# Designing a minibinder against Cas2

How can a small helical protein cover a surface that is both greasy and charged? This site on the bacterial CRISPR-associated endoribonuclease Cas2 presents hydrophobic side chains on its strands, with acidic and basic groups nearby. Structures here are computed rather than measured, as is every verdict on whether binding rises, falls or holds.

Target sequence: MWIVVMFDLPTDTKAARRAYTYFRKKLLQDGFTMMQYSVYIRHCASEENAEVHFGRVERFVPDDGEVRIISITDKQFERMRVYWGKRRKPPEHPPAQLELF

Starting binder, 91 residues: GIERAIADLEKYASPENAYEKDRVLRIIRKGLGQPDPDEENPELTFGDVLEAMSLYRQVVAAAFPDGNSPEARAMRIARIEAAAELMLRLN

The two are predicted to dock like this:
């Protein structure tokens, strides 16, 4: 399963920018990867593992702003189309050994 | 949520963002089970939600270049709420 963290945090003051930077840093340290601006994702192997990370993210949430956290299935995630540069990824996948790099 | 995001797109999107606005609304309609008749894939995907979030952000940035107004913040919050609601509708 994948955890998706979506947020809008204020950045109009120096203190607000510090809180923004701190939250983003904590997400990265907890194994999240940025998908796009203000959207972070993490893979979890089990529901028990996901609950740990839900709990940690809740502790990082700043006092001001909006944060939404949701899980999606691996199937839902894999339905996303992948492009390399300006070309669509070929329909047939390379051997599993190539996927390891 | 979704209703507020639709209303804000209709109210604030500039003419130069007509494509972005239309594309976001088409994605939202897919998520509501009302895909446009010419829609190639009638099912909402995670990639659709990400695309809508990106295009919506472009509409907000064009409508509110400063980004500090209450209206701009409300639009950005509606983006996050609508995206969460759309993700609950993924197959």
């Amino acid at each position: 399963m994948w955890i998706v963290v979506m947020f809008d945090l204020p950045t109009d003051t120096k203190a607000a920018r510090r809180a923004y930077t701190y939250f983003r840093k904590k997400l990265l340290q907890d194994g999240f990867t940025m998908m796009q601006y203000s959207v972070y994702i993490r893979h979890c192997a089990s529901e028990e593992n996901a609950e740990v990370h839900f709990g940690r993210v809740e502790r990082f949430v700043p006092d001001d702003g909006e944060v939404r956290i949701i899980s999606i299935t691996d199937k839902q995630f894999e339905r996303m189309r992948v492009y390399w540069g300006k070309r669509r990824k070929p329909p047939e996948h390379p051997p599993a050994q190539l996927e390891l790099f | 949520g979704i209703e507020r995001a639709i209303a804000d797109l209709e109210k604030y999107a500039s003419p130069e963002n007509a494509y972005e606005k239309d594309r976001v609304l088409r994605i939202i309609r897919k998520g509501l089970g009302q895909p446009d008749p010419d829609e190639e894939n009638p099912e909402l995907t995670f990639g659709d939600v990400l695309e809508a979030m990106s295009l919506y952000r472009q509409v907000v940035a064009a409508a509110f270049p400063d980004g500090n107004s209450p209206e701009a913040r409300a639009m950005r919050i509606a983006r996050i709420e609508a995206a969460a609601e759309l993700m609950l509708r993924l197959n």

The binder meets the site mainly through helices 3 and 4. Each variant is made from, and compared with, the incumbent, meaning the best design so far.

1. Does E81F make this a better binder? No, it is predicted to be a worse one. Binder E81, in helix 4, forms a salt bridge with target R68 while lying near the like charge of target E66. Phenylalanine removes both attraction and repulsion, and the variant has no reliable docked position. The salt bridge may be worth more than the repulsion costs.

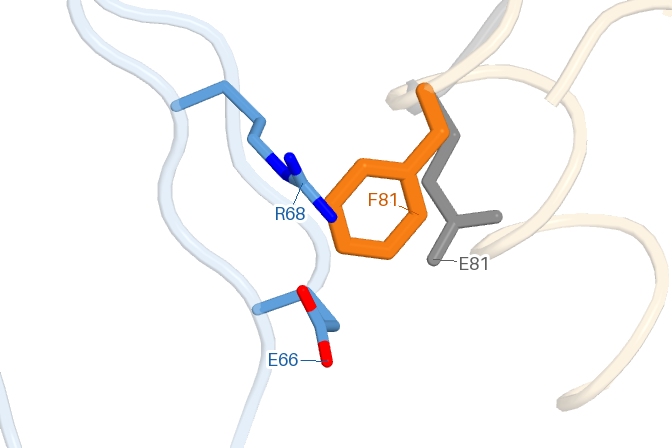
E81F beside target E66 and R68, with the old side chain gray, the new one orange and target residues blue. Here and below, any dashes link polar atoms that lie close in one sampled model; the text goes by what most predictions agree on, which may be fewer bonds.

2. Is L88P a gain, a loss or neutral for binding? A predicted loss. Binder L88 rests against target I70 near the end of helix 4, and with proline the binder cannot be placed with confidence. Proline lacks leucine's reach and the backbone NH that a helix uses for hydrogen bonding, so both packing and helix shape may suffer.

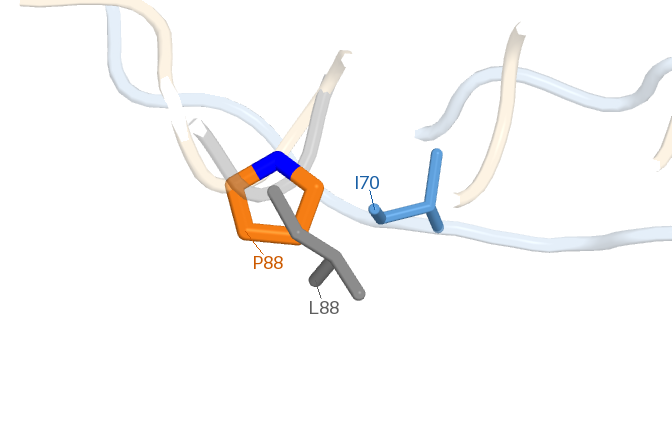
L88P shown with target I70.

3. How does the R73K, E81D and N91Y variant rate: better, worse or equivalent? Worse, by prediction. In helix 4, binder R73 and E81 pair with target D64 and R68 respectively, while the binder's terminal N91 makes a backbone hydrogen bond to target Q76. The variant's placement is uncertain. Both charges survive, so side-chain reach may matter, although the bulky tyrosine could equally be responsible.

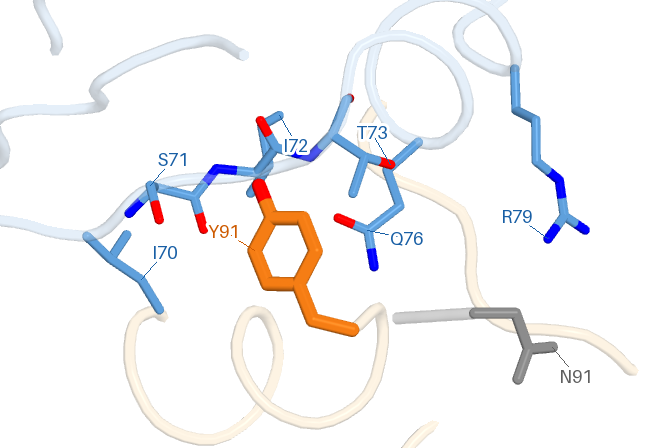
N91Y with target I70, S71, I72, T73, Q76 and R79.

4. Is P35A better, worse or the same as the incumbent for binding? It is predicted to be better, and P35A is carried forward. Neither proline nor alanine at this binder loop position touches the target steadily, but binder L50 gains packing against target M35. A more flexible loop might let helix 3 settle differently, though the contacts do not establish this.

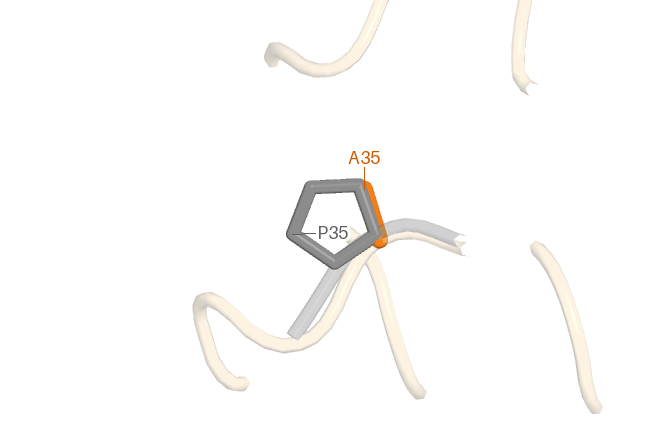
P35A, with no target residue near enough to draw.

5. Will the target be bound less tightly after K21Y, V59I and M87I? Yes, less tightly, according to the prediction. Binder positions 21, in helix 2, and 59, in helix 3, have no lasting target contact before or after. In helix 4, M87 lies against target V4, M6 and I70, whereas the shorter, branched isoleucine keeps only M6 and I70. Binder A84 also loses contact with target R68. Reduced packing is a possible cause, but no replacement is isolated.

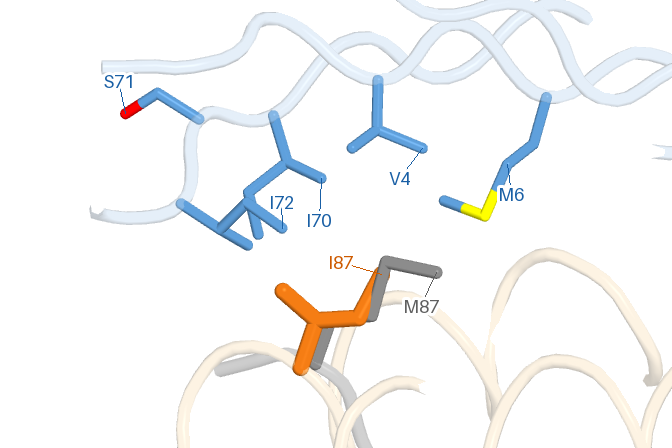
M87I among target V4, M6, I70, S71 and I72.

6. True or false: R76N with E81N makes a weaker binder? True, predicted binding is far weaker. Binder R76 lies against target D8 and forms a salt bridge with it, and binder E81 pairs with target R68. No dependable complex emerges with the asparagines. Short and neutral, they cannot supply either salt bridge, which probably deprives helix 4 of important anchors.

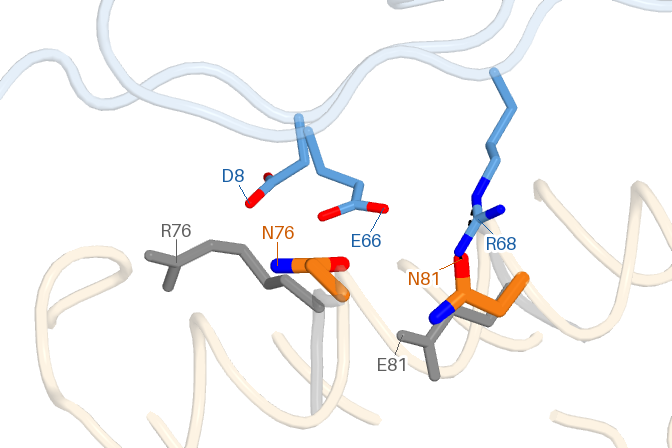
E81N and R76N with target D8, E66 and R68.

7. Does A83Y improve the binder? No, it is predicted to bind far worse. Binder A83, in helix 4, only grazes target M6, and the tyrosine variant finds no convincing fit. A light contact need not mean spare room: the methyl group probably faces a space too tight for an aromatic ring.

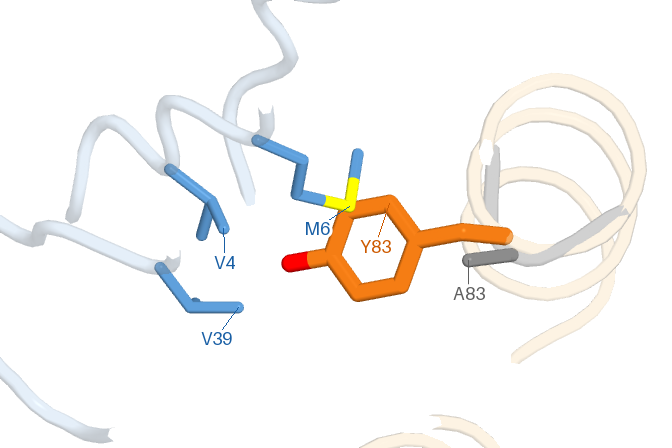
A83Y with target V4, M6 and V39.

8. Would you label E10K with M87I a gain, a loss or neutral? A computed gain, and both join P35A in the incumbent. Binder position 10, in helix 1, makes no steady target contact with either charge. I87 again keeps target M6 and I70 but gives up V4. Binder E51 gains a salt bridge with target R88, while binder L50 and A84 lose their packing against target Q36 and R68 respectively. Since M87I also appears in variant 5, its companions seem to decide the outcome, though E10K is never tested alone.

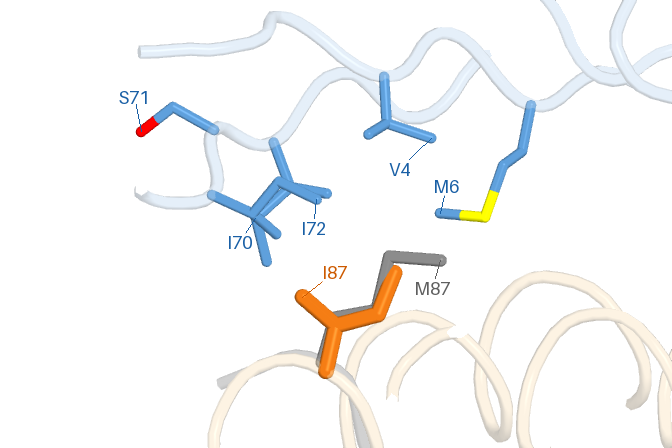
M87I with target V4, M6, I70, S71 and I72.

9. Does R89K evaluate as a better binder, a worse one or an equivalent? A worse one, as modelled. Neither side chain at this helix 4 position holds a target contact, yet the bridge from binder E51 to target R88 disappears. That loss may account for the result, but how this conservative replacement causes it is unclear.

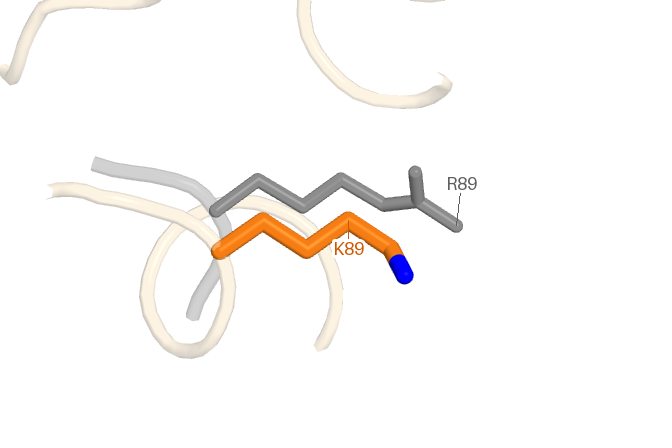
R89K, with no target residue close enough to show.

10. Can you tell whether the K21Y, D22N and R57Q variant binds better, worse or the same? Worse, by prediction. In helix 2, where K21 and D22 have no steady contacts, Y21 packs against target L98 and hydrogen-bonds to the backbone of target E99. Binder N22 touches that same glutamate and hydrogen-bonds to the backbones of target Q97 and E99. Binder I6, A13 and Y19 also pick up target F101, L98 and P90 respectively. However, Q57 in helix 3 loses arginine's packing against target Y37, and binder E51 loses target R88. New contacts along the target's tail apparently fail to repay those losses.

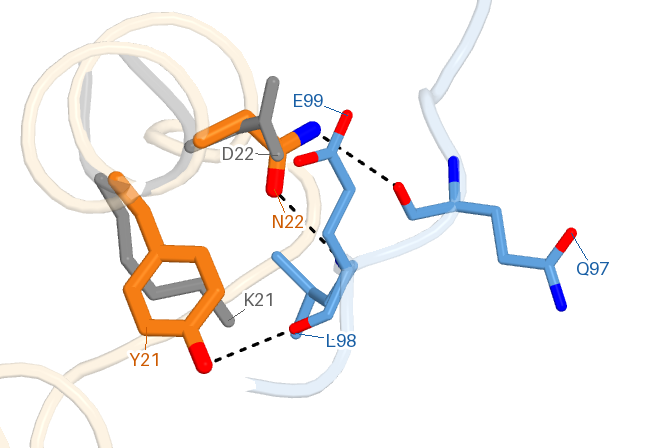
D22N and K21Y with target Q97, L98 and E99.

11. Will L55F, A83L and L90A loosen the binder's hold? Yes, the expected hold is far looser. Binder L55, in helix 3, has no regular target contact, A83 brushes target M6, and L90, just past helix 4, meets target Q76 through packing and a backbone hydrogen bond. The variant's docking is unresolved. Crowding at position 83 would agree with variant 7, but trimming L90 or enlarging L55 could contribute.

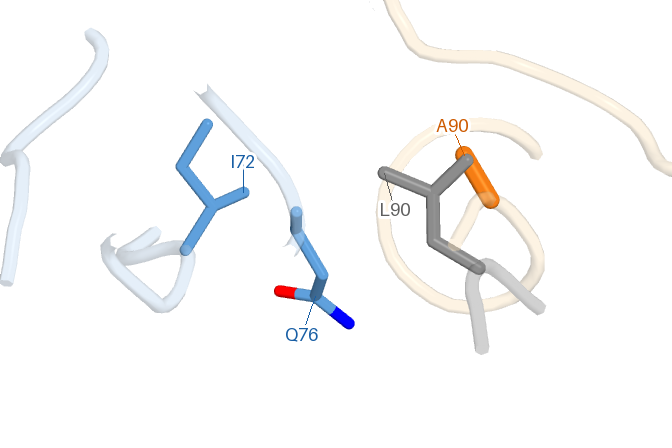
L90A beside target I72 and Q76.

12. True or false: N41F with L88F weakens binding? True, and the predicted drop is large. Binder N41, in a loop, lightly touches target Y83, and binder L88 sits against target I70. With both phenylalanines, no trustworthy arrangement is found. Position 88 stays hydrophobic, so its shape may matter, unless the ring in the loop is the cause.

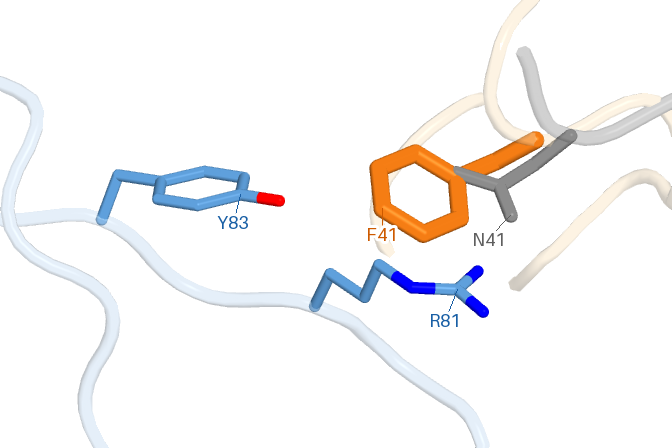
N41F with target R81 and Y83.

13. Does L90R make a better binder? No, the prediction is for a far worse one. Binder L90 nestles against target Q76, and the arginine variant cannot be positioned reliably. Arginine could in principle keep the backbone hydrogen bond to that residue, so the likelier problem is a long, charged side chain where leucine supplies nonpolar packing.

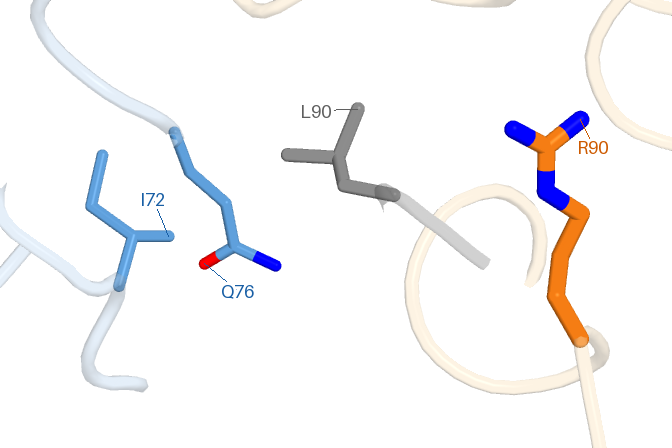
L90R beside target I72 and Q76.

14. Do G47I, E51M and L88V add up to a gain, a loss or no change? A large predicted loss. In helix 3, G47 just reaches target M80 and E51 pairs with target R88, while L88 in helix 4 covers target I70. The variant has no clear binding orientation. Added bulk at 47, lost charge at 51 and shorter reach at 88 are all plausible causes that cannot be separated here.

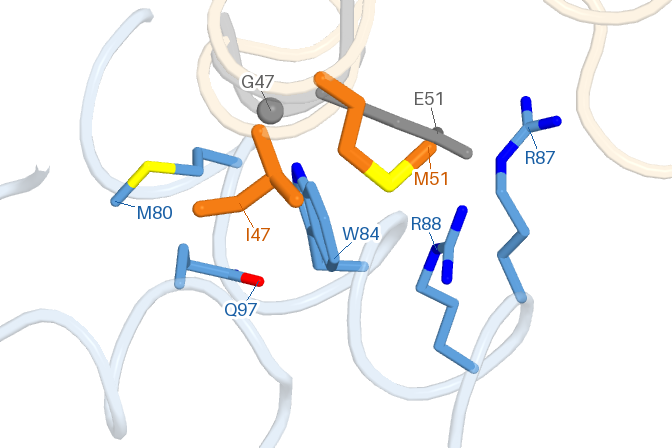
E51M and G47I with target M80, W84, R87, R88 and Q97.

15. How would you evaluate A5V, Y19R and R79M together: better, worse or equivalent? Far better in predicted binding, and all three enter the incumbent. Binder positions 5, in helix 1, and 19, in helix 2, lack steady target contacts before and after. Binder R79, in helix 4, skims target Q36 and Y37, whereas M79 keeps no lasting contact. Elsewhere, binder L50 regains target Q36, N68 meets target D12, and A83 settles against target M6 as binder I80 leaves it. The benefit seems indirect, perhaps a reseating of the helices, and no single replacement can be credited.

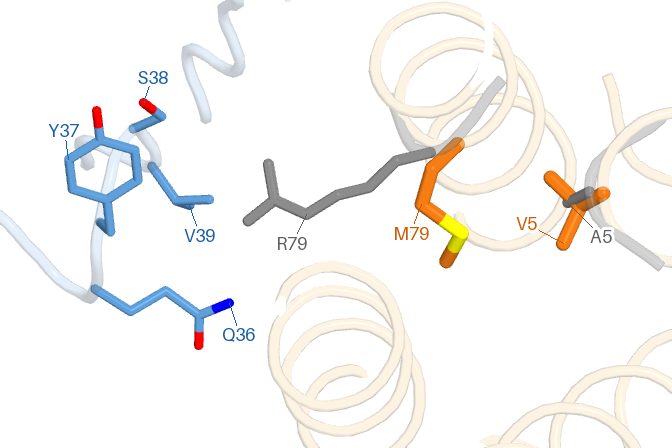
R79M and A5V with target Q36, Y37, S38 and V39.

16. Is the R57M and R76E variant better, worse or the same as the incumbent? Far worse, as computed. Binder R57, in helix 3, lies against target Y37, and R76, in helix 4, pairs with target D8. The variant yields no credible bound structure. Glutamate would set a negative charge against that aspartate, a likely penalty consistent with variant 6, although losing R57 may also matter.

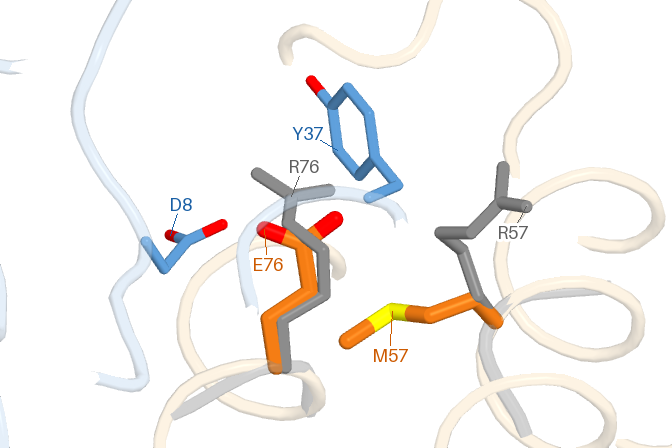
R57M and R76E with target D8 and Y37.

The best design overall is variant 15, which carries A5V, E10K, Y19R, P35A, R79M and M87I. It is predicted to bind far better than the starting design, and its interface is modelled with confidence.

Final sequence: GIERVIADLKKYASPENAREKDRVLRIIRKGLGQADPDEENPELTFGDVLEAMSLYRQVVAAAFPDGNSPEARAMRIAMIEAAAELILRLN

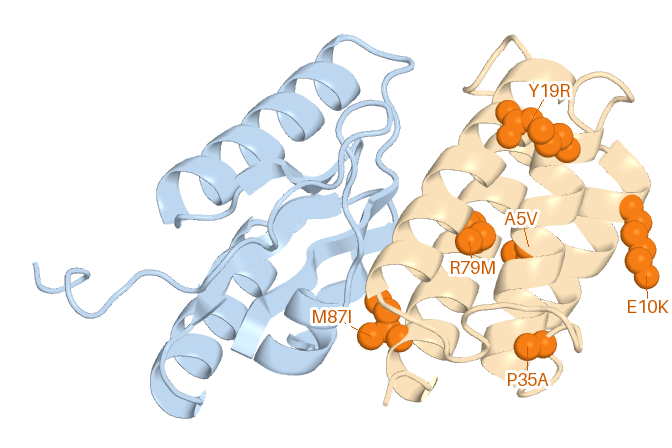
The final complex, with the target pale blue, the binder pale orange and side chains that differ from the start as orange spheres.

The predictions favor a nonpolar center bordered by matched charges. On helix 3, F46 covers target V4, I72, F77 and M80, L50 meets target M35 and Q36, and M53 meets target M6 and V39, though none of these three is varied. On helix 4, the favored pattern is a small residue at 83 against target M6, with aliphatic side chains at 87 and 88 over target I70, followed by leucine at 90 against target Q76. Around these, binder arginines 73 and 76 pair with target D64 and D8, binder glutamates 43 and 81 pair with target R79 and R68, and binder R57 rests against target Y37.

The predictions disfavor bulk at binder position 83, proline at 88, arginine at 90, and removing or reversing the paired charges, although much of that evidence comes from combined replacements. They favor keeping this interface largely intact while exploring positions outside it, since every improved variant includes a replacement at a position with no steady target contact.